The target is a DUF3253 domain-containing protein from Ruficoccus, or possibly one domain of it: MDEAKMRRVIFGVTRERGESGTACPSDAARKISPYKWRALMPQIIGAARRMAADGEIVMVQNGQPVDPATAKGAFRLRLPPGKF

The starting binder is an antibody Fv: VH: DVQLQESGPSLVKPSQTLSLTCSVTGDVLPPRRWSWIRKFPGNRLEYMGYVSSPDGTYYNPSLKSRISITRDTSKNQYYLDLNSVTTEDTATYYCANNAFNYWGQGTLVTVSA VL: DIVLTQSPATLSVTPGNSVSLSCRASQSSESFLHWYQQKSHESPRLLIKYPSFLYSGIPSRFRGRGRGTRFRLSINSVETEDFGMYFCQQFVAKPRTFGGGTKLEIK

Co-folded model of the target and the binder:
């Protein structure tokens, strides 16, 4: 799947939550393919981690930013602070 | 891996415009924001601003109307213009990606008569 | 602007000893603080993110801690390659700001 498209959708669903809100990676997967979104999850999660590594979004677990390279388990996404 | 390289004149006269180019190469998708940072003599770092996609800029209020950061995405180049420079603008100038994990090598710009 | 005050300004250490560097923020930076190393004639190098996560390739002797207004960078058993400048940087508020730096030098 096109990396640029995945990143646009991930950022889009994250932005829809506002500056203090969070989105799940599955929100992006469902927007791309409502019926087969589970099959997209590995790609979407990978893209989200790369975006977080690039500083475009922030991965969050238990309300705190975490490092995309080492964090394990489910995570949510938010906008980086001070961007608006 | 992403590589950044600053280029431009190393000497600028007071009252003129300092203009620098950041050229980005590599096989990694570009981040949405590209920043300029400068380091003064004495090791003080100052964040200058960014340009992003889609259209967006941010400029440090300390630089206000003197600064312009623009881009040419077809050339993968990002530009810094700083107007009306004084000797206090003498610094090493860096470009960096949004996460600050990729930095250019830096270019020293001296402002003197 | 959020002012980051780093102390000490200079820290002289014999290789093999451990050190701790301080960064204090004038307003809460939450967990949005990074640490950078800059050696002479080099660009800054990202060391630690969200002040406790080591960036890829950074040796485990580096450790960051803190949240809010007080942050620390520790180097366990300093090696000769570690000498140089260390900067903290916040990105919780615009503009992003850097601390004044700590120079780590050989004793």
């Amino acid at each position: 799947m096109d990396e640029a498209k995945m990143r646009r959708v991930i950022f889009g669903v994250t932005r829809e939550r506002g500056e203090s809100g969070t989105a799940c990676p599955s929100d992006a997967a469902r927007k791309i393919s409502p019926y087969k979104w589970r099959a997209l999850m590995p790609q979407i999660i990978g893209a989200a981690r790369r975006m977080a590594a690039d500083g475009e979004i922030v991965m969050v677990q238990n309300g705190q930013p975490v490092d995309p390279a080492t964090a394990k388990g489910a995570f949510r996404l938010r906008l980086p602070p001070g961007k608006f | 891996d992403v590589q950044l390289q600053e280029s431009g004149p190393s000497l600028v006269k007071p009252s003129q415009t300092l203009s620098l180019t950041c050229s980005v190469t590599g096989d990694v998708l570009p981040p949405r924001r590209w920043s300029w940072i400068r380091k003064f003599p004495g090791n003080r770092l100052e964040y200058m601003g960014y340009v992003s996609s889609p259209d967006g800029t941010y400029y440090n209020p300390s630089l206000k109307s003197r600064i312009s950061i623009t881009r040419d995405t077809s050339k993968n180049q990002y530009y810094l213009d700083l107007n009306s420079v004084t000797t206090e603008d003498t610094a090493t100038y860096y470009c960096a990606n949004n996460a600050f994990n990729y930095w250019g090598q830096g270019t020293l710009v001296t402002v003197s008569a | 602007d959020i002012v980051l005050t780093q102390s000490p300004a200079t820290l002289s250490v014999t290789p093999g000893n451990s050190v701790s560097l301080s960064c204090r923020a004038s307003q809460s930076s939450e967990s949005f603080l990074h640490w950078y190393q800059q050696k002479s004639h080099e660009s800054p190098r990202l060391l630690i993110k969200y002040p406790s996560f080591l960036y890829s390739g950074i040796p485990s002797r580096f450790r960051g801690r803190g949240r809010g207004t007080r942050f620390r960078l520790s180097i366990n058993s300093v090696e000769t390659e570690d000498f140089g400048m260390y900067f903290c940087q916040q990105f919780v508020a615009k503009p992003r700001t850097f601390g004044g730096g700590t120079k780590l030098e050989i004793k």

The site centers on target D54, G55 and E56, strand residue V58, the Q64 to D67 loop, and the tail around P81 and K83. Binder residues carry H: for the heavy chain or L: for the light chain, target residues have no prefix, and numbering runs sequentially along each chain. At the start, the heavy chain holds D54 to E56, the light chain covers V58, the loop and P81, and both reach K83. All structures and binding effects here are computed, not measured.

True or false: H:R33N+L:Y50D is predicted to outperform the starting design? H:R33 in CDR-H1 hydrogen-bonds to the K83 backbone, and L:Y50 in CDR-L2 rests on P65 and V66.

False, it is predicted to underperform and is set aside. No reliable pose emerges. Asparagine may be too short to reach K83, and aspartate puts a charge against nonpolar residues, but the two effects cannot be separated.

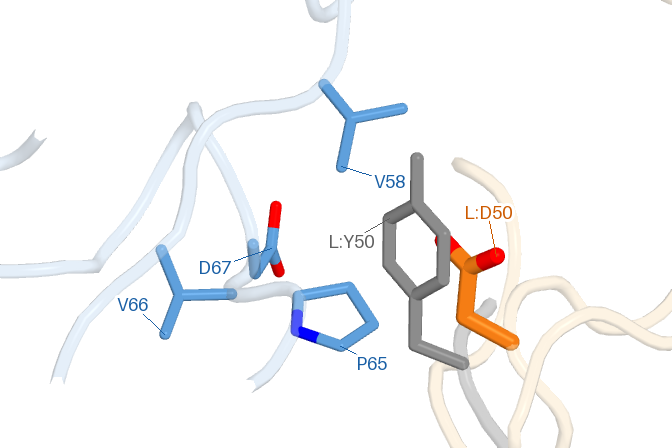
L:Y50D beside target V58, P65, V66 and D67, with the old side chain in gray, the new one in orange and target residues in blue. Only one of the repeated predictions is pictured each time, with dashes for its possible hydrogen bonds; the text goes by what most predictions agree on, which may be fewer bonds.

Does H:S52W make the binder less sticky toward the target in the model? H:S52 in CDR-H2 has no lasting contact with it.

No, it is predicted to become stickier, and this is now the best design so far. The tryptophan lies against F11 and R15, probably because its broad ring spans a gap that serine cannot. Elsewhere, H:L29 gains contact with R7, H:P30 with A4 and L:F91 with P81. The light chain gives up L:F32 against V58, L:Y50 against V66 and the salt bridge from L:K49 to D67.

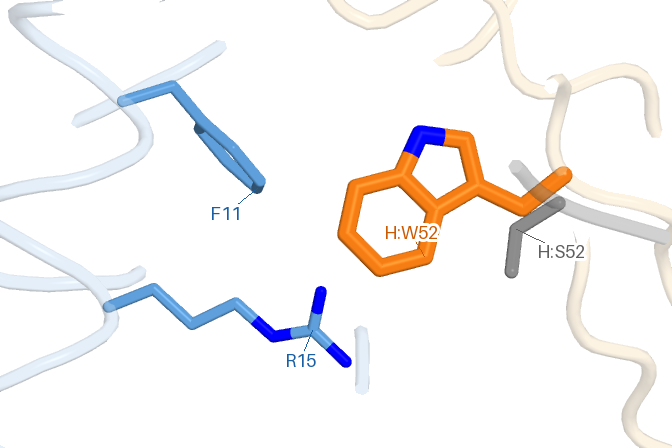
H:S52W with target F11 and R15, the old binder laid onto the new pose.

Is L:F32K predicted to enhance affinity, reduce it or leave it alone? L:F32 in CDR-L1 packs against P65 and P81.

It is predicted to reduce affinity sharply and is dropped. The complex cannot be modelled with confidence. Prolines stack well on aromatic faces, and a flexible, charged lysine is likely a poor substitute.

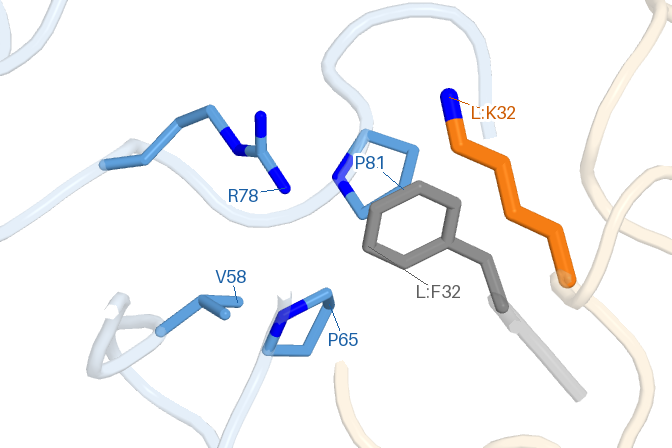
L:F32K with target V58, P65, R78 and P81.

How does H:A99M+L:F32R stack up against the best design so far on predicted binding? H:A99 in CDR-H3 nestles against D54, G55 and E56, while L:F32 touches P65 and P81.

It falls far behind, with no dependable pose, and neither mutation stays. Methionine may crowd a close fit, and arginine again replaces the ring with a charge. Either could account for the loss.

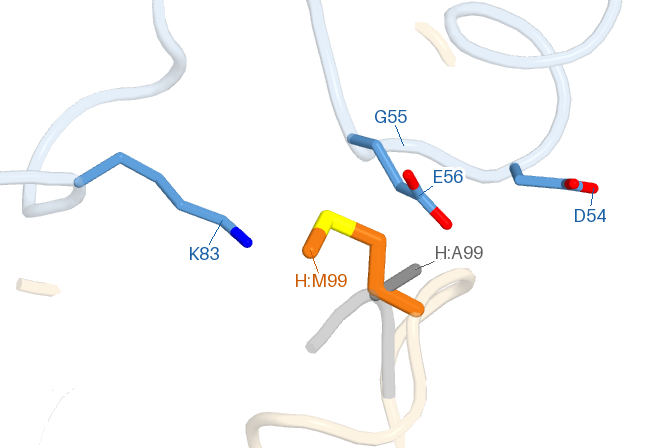
H:A99M with target D54, G55, E56 and K83.

True or false: L:F32N, which swaps the ring on P65 and P81 for a small neutral amide, would bind better in the model?

False, it is predicted to bind worse and is discarded. Its pose is also uncertain. Since asparagine is uncharged, the trouble at this position probably includes loss of the ring itself.

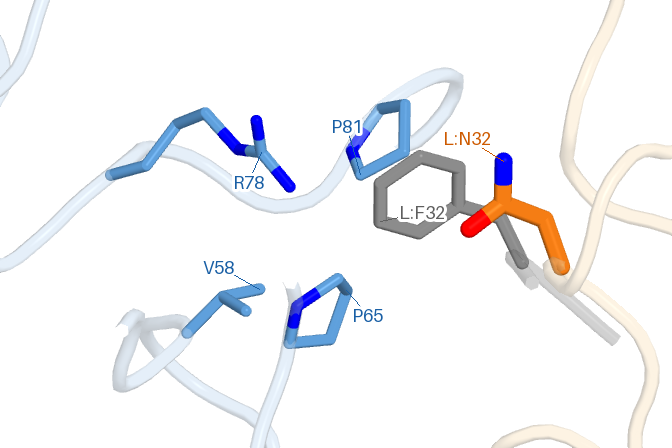
L:F32N with target V58, P65, R78 and P81.

With L:Y50R, is the binder expected to become less sticky? In the current model, L:Y50 leans on V58.

Yes, less sticky by prediction, so tyrosine stays. The model settles on no convincing pose. Both charged replacements here have now come with losses, which suggests that this nonpolar patch prefers an uncharged ring.

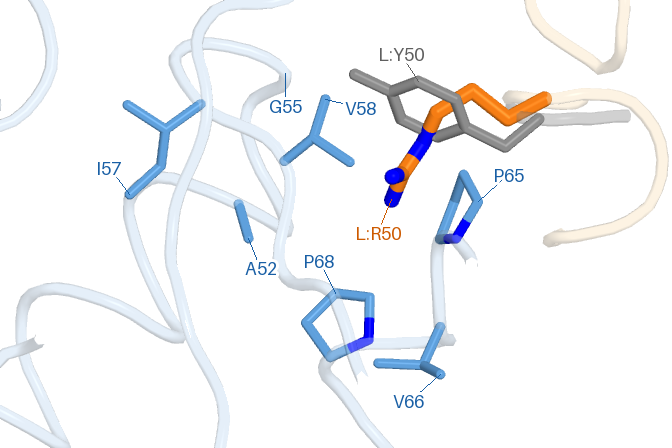
L:Y50R with nearby target residues including V58, P65, V66 and P68.

How should H:P31I+L:V92N be classed for predicted affinity? H:P31 in CDR-H1 contacts F11 and E56, and L:V92 in CDR-L3 only grazes P81 and G82.

The pair is affinity-enhancing in the model, and both mutations join H:S52W in the best design so far. H:I31 packs against R7 and F11, and L:N92 forms a backbone-to-backbone hydrogen bond with G82. H:R33 trades its contact with K83 for a salt bridge and a backbone hydrogen bond to E56, while H:P30 leaves R7. Isoleucine may cover the helix better, and asparagine may help its loop meet the tail, but this round cannot divide the credit.

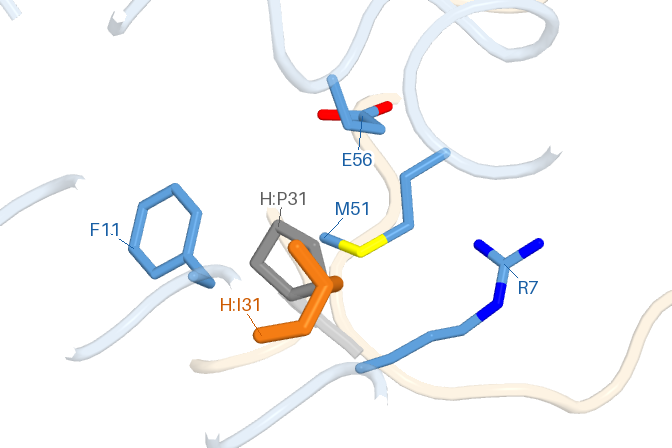
H:P31I with target R7, F11, M51 and E56.

Where does H:A99R stand on predicted binding? H:A99 sits against D54, and their backbones share a hydrogen bond.

It stands far behind the best design so far and is left out. No trustworthy pose is found. Although arginine could in principle pair with D54, this result and the methionine round both suggest too little room for a long side chain.

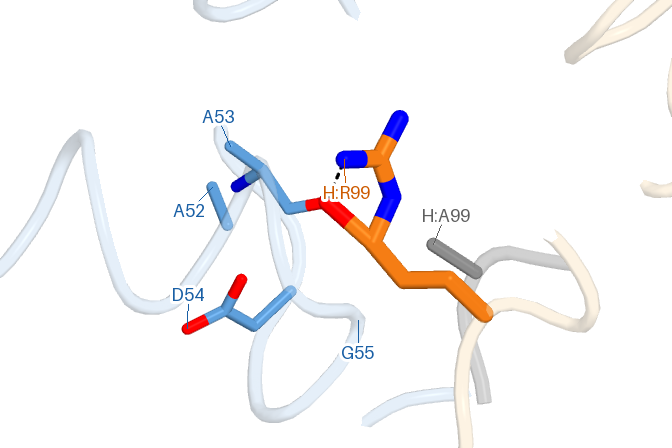
H:A99R with target A52, A53, D54 and G55.

True or false: L:F53L would beat the best design so far on computed binding? L:F53 in CDR-L2 lies over V66 and D67.

False, it is predicted to do much worse, and phenylalanine remains. Leucine touches the same residues, but across the interface H:R33 loses its salt bridge to E56. The flat ring may help set the docking angle, though the local contacts do not explain so large a drop.

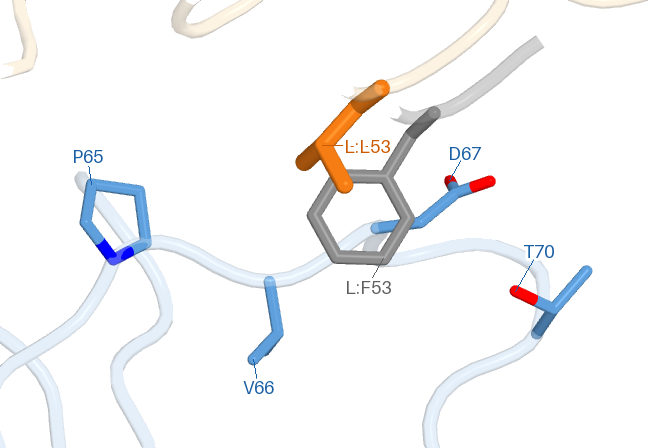
L:F53L with target P65, V66, D67 and T70.

Does L:L54V lower the modelled stickiness? L:L54 in CDR-L2 merely brushes D67.

Yes, the prediction is much less sticky, and the mutation is not kept. Valine makes no consistent target contact. H:I31 loses F11, and H:R33 loses both its salt bridge and its backbone hydrogen bond to E56. With so little direct contact at stake, leucine may matter by supporting the shape of its loop.

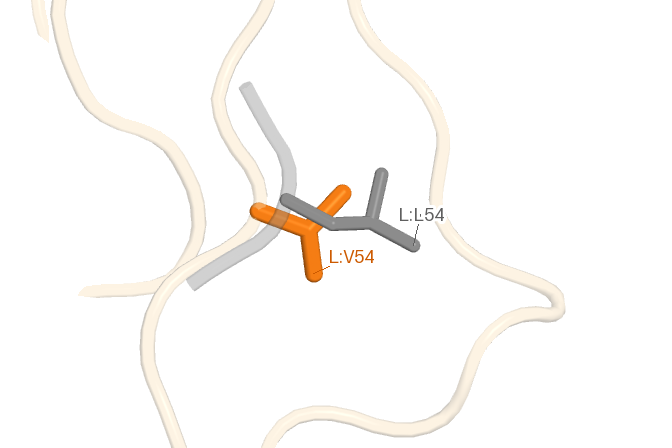
L:L54V, with no target residue close enough to be drawn.

Is L:N92A enhancing, reducing or neutral for predicted affinity? The backbone of L:N92 hydrogen-bonds to that of G82.

It is strongly affinity-reducing in the model, so asparagine stays. Alanine only skims P81 and G82, without the bond. The heavy chain shifts too: H:P30 moves from A4 to R7, H:R32 gains E56, H:L29 loses R7 and H:I31 loses F11. Alanine has the same backbone atoms, so asparagine presumably acts by favoring the loop shape that presents them.

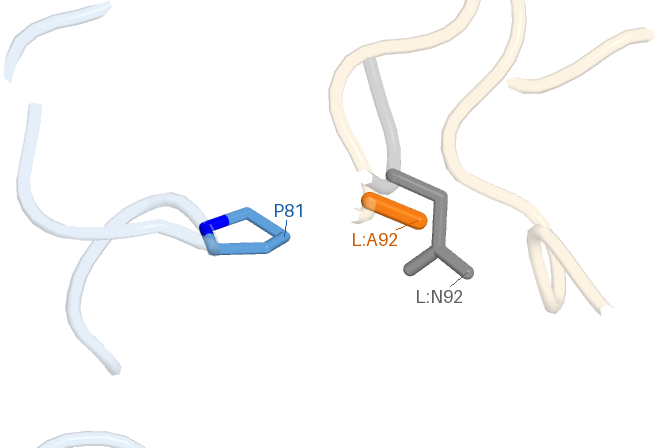
L:N92A with target P81.

How does H:R32G+L:N92Y compare with the best design so far on predicted binding? H:R32 in CDR-H1 packs and forms a salt bridge with D54, though it sits near the like-charged R7. L:N92 holds the backbone bond to G82.

It trails by a wide margin and is abandoned. Glycine scarcely reaches E56, tyrosine rests on P81 without the G82 bond, and H:I31 comes off F11. Relieving the repulsion from R7 apparently does not repay the lost polar links, although each mutation's share is unknown.

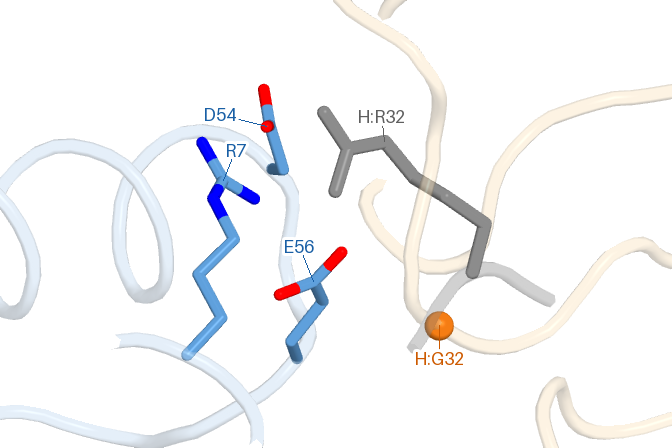
H:R32G with target R7, D54 and E56.

True or false: H:N98I+L:F91L is expected to bind better than the best design so far? H:N98 in CDR-H3 touches G55 and E56 and hydrogen-bonds to the G55 backbone. L:F91 in CDR-L3 rests on P81.

False, it is expected to bind worse and goes no further. Isoleucine still touches G55, but its side chain cannot hydrogen-bond, and neighboring H:A99 loses its backbone bond to D54. Leucine hardly reaches P81. Either the missing amide or the missing ring could be responsible.

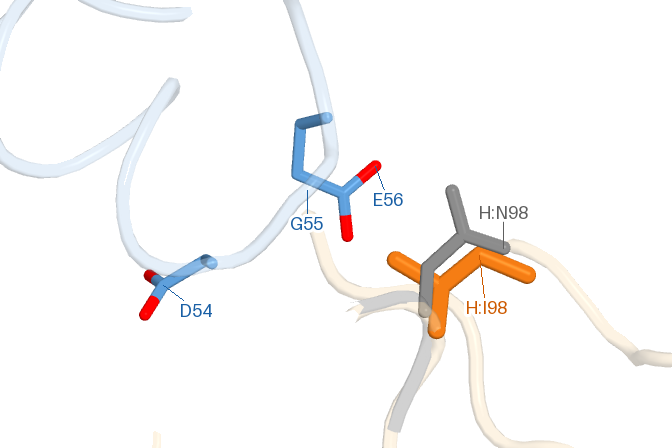
H:N98I with target D54, G55 and E56.

Would H:R33K+L:S31L make the binder less sticky in the model? H:R33 grips E56 through packing, a salt bridge and a backbone hydrogen bond. L:S31 in CDR-L1 hydrogen-bonds to Q64 and touches P65.

Yes, it is predicted to be less sticky, and neither mutation is retained. Lysine makes only glancing contact with E56 and F84, while leucine packs against Q64 and P65 without the hydrogen bond. Positive charge alone may not replace arginine's reach and forked tip, but losing the serine hydroxyl could matter as well.

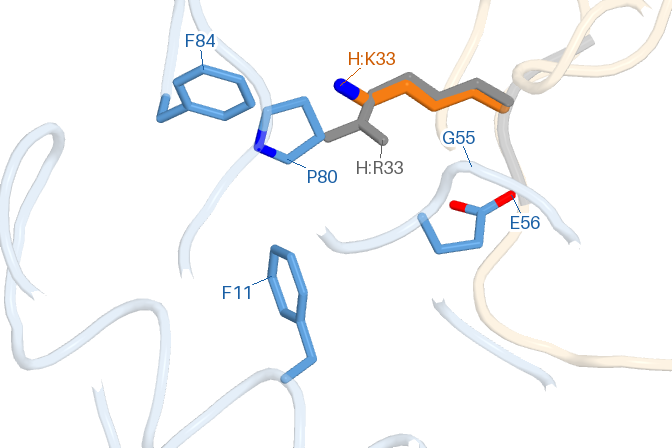
H:R33K with target F11, G55, E56, P80 and F84.

What class of predicted affinity change does L:F32V+L:A93N fall into? L:F32 now contacts V58, P65 and P81, and L:A93 in CDR-L3 lightly touches G82.

It is affinity-reducing by a large predicted margin and is dropped. The pose is too uncertain to read. Valine is hydrophobic but probably too small to span both prolines, in keeping with the earlier losses here, though L:A93N may contribute.

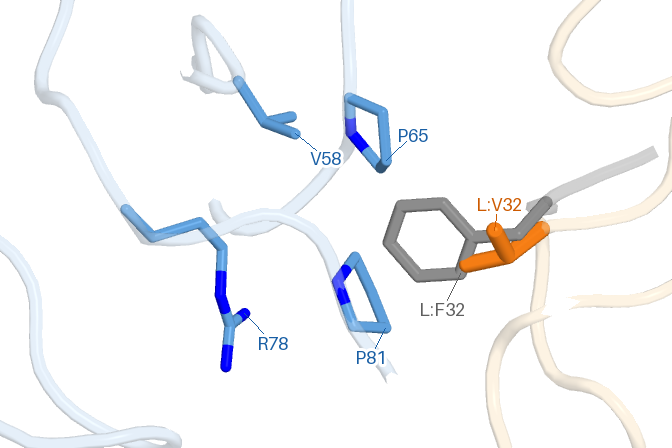
L:F32V with target V58, P65, R78 and P81.

How does L:F32Y, which adds a hydroxyl to the ring against V58, P65 and P81, measure up on predicted binding?

It comes out ahead and becomes the best design so far. Tyrosine keeps P65 and P81, though not V58, and L:K94 gains contact with F84. Of the replacements tried here, it alone preserves the aromatic ring, which likely explains why it fits. The hydroxyl shows no hydrogen bond to the target, so its advantage over phenylalanine is not fully explained.

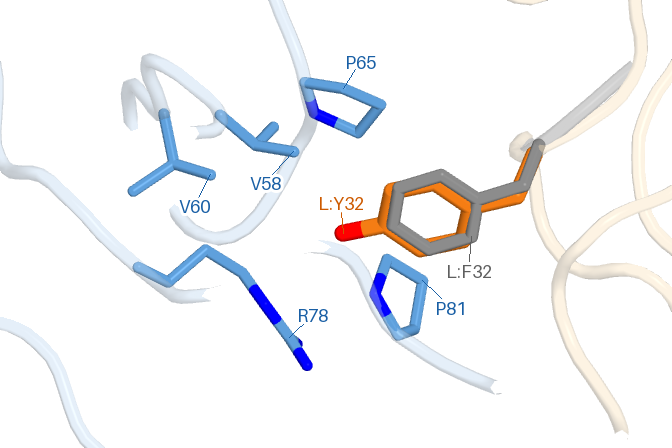
L:F32Y with target V58, V60, P65, R78 and P81.

The best design overall carries H:P31I+H:S52W+L:F32Y+L:V92N: VH: DVQLQESGPSLVKPSQTLSLTCSVTGDVLPIRRWSWIRKFPGNRLEYMGYVWSPDGTYYNPSLKSRISITRDTSKNQYYLDLNSVTTEDTATYYCANNAFNYWGQGTLVTVSA VL: DIVLTQSPATLSVTPGNSVSLSCRASQSSESYLHWYQQKSHESPRLLIKYPSFLYSGIPSRFRGRGRGTRFRLSINSVETEDFGMYFCQQFNAKPRTFGGGTKLEIK

It is predicted to bind far better than the starting design, with moderate confidence in the modelled interface.

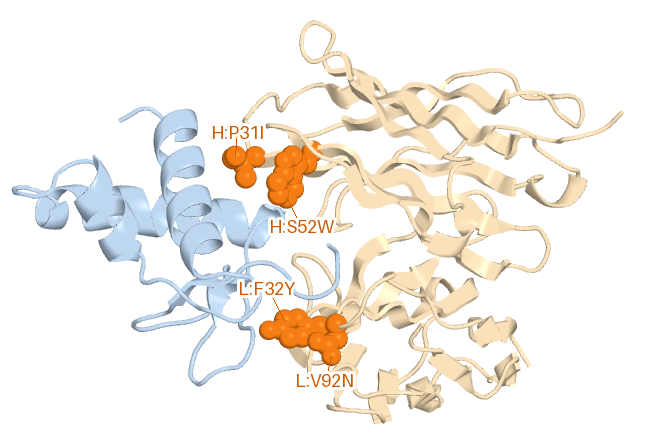
The whole final complex, with the target in pale blue, the binder in pale orange and side chains that differ from the start as orange spheres.

So what does this target want from a binder? The predictions favor hydrophobic cover on its first helix and tail, with H:I31 on F11 and H:W52 on F11 and F84. Along D54 to E56, they favor a small H:A99 and the polar links of H:R32, H:R33 and H:N98, though those three were only changed alongside other mutations. On the light chain, they favor aromatic rings: L:Y32 between P65 and P81, with L:Y50 and L:F53 along the P65 to D67 loop. With weaker evidence, they also favor L:F91 on P81 and the L:S31 hydroxyl at Q64.

L:L54 and L:N92 appear worth keeping, perhaps for loop shape, although neither is a main contact in the final model. The predictions argue against long side chains at H:99, charges at L:50, and giving up the ring at L:32 or L:53, even for another hydrophobic residue.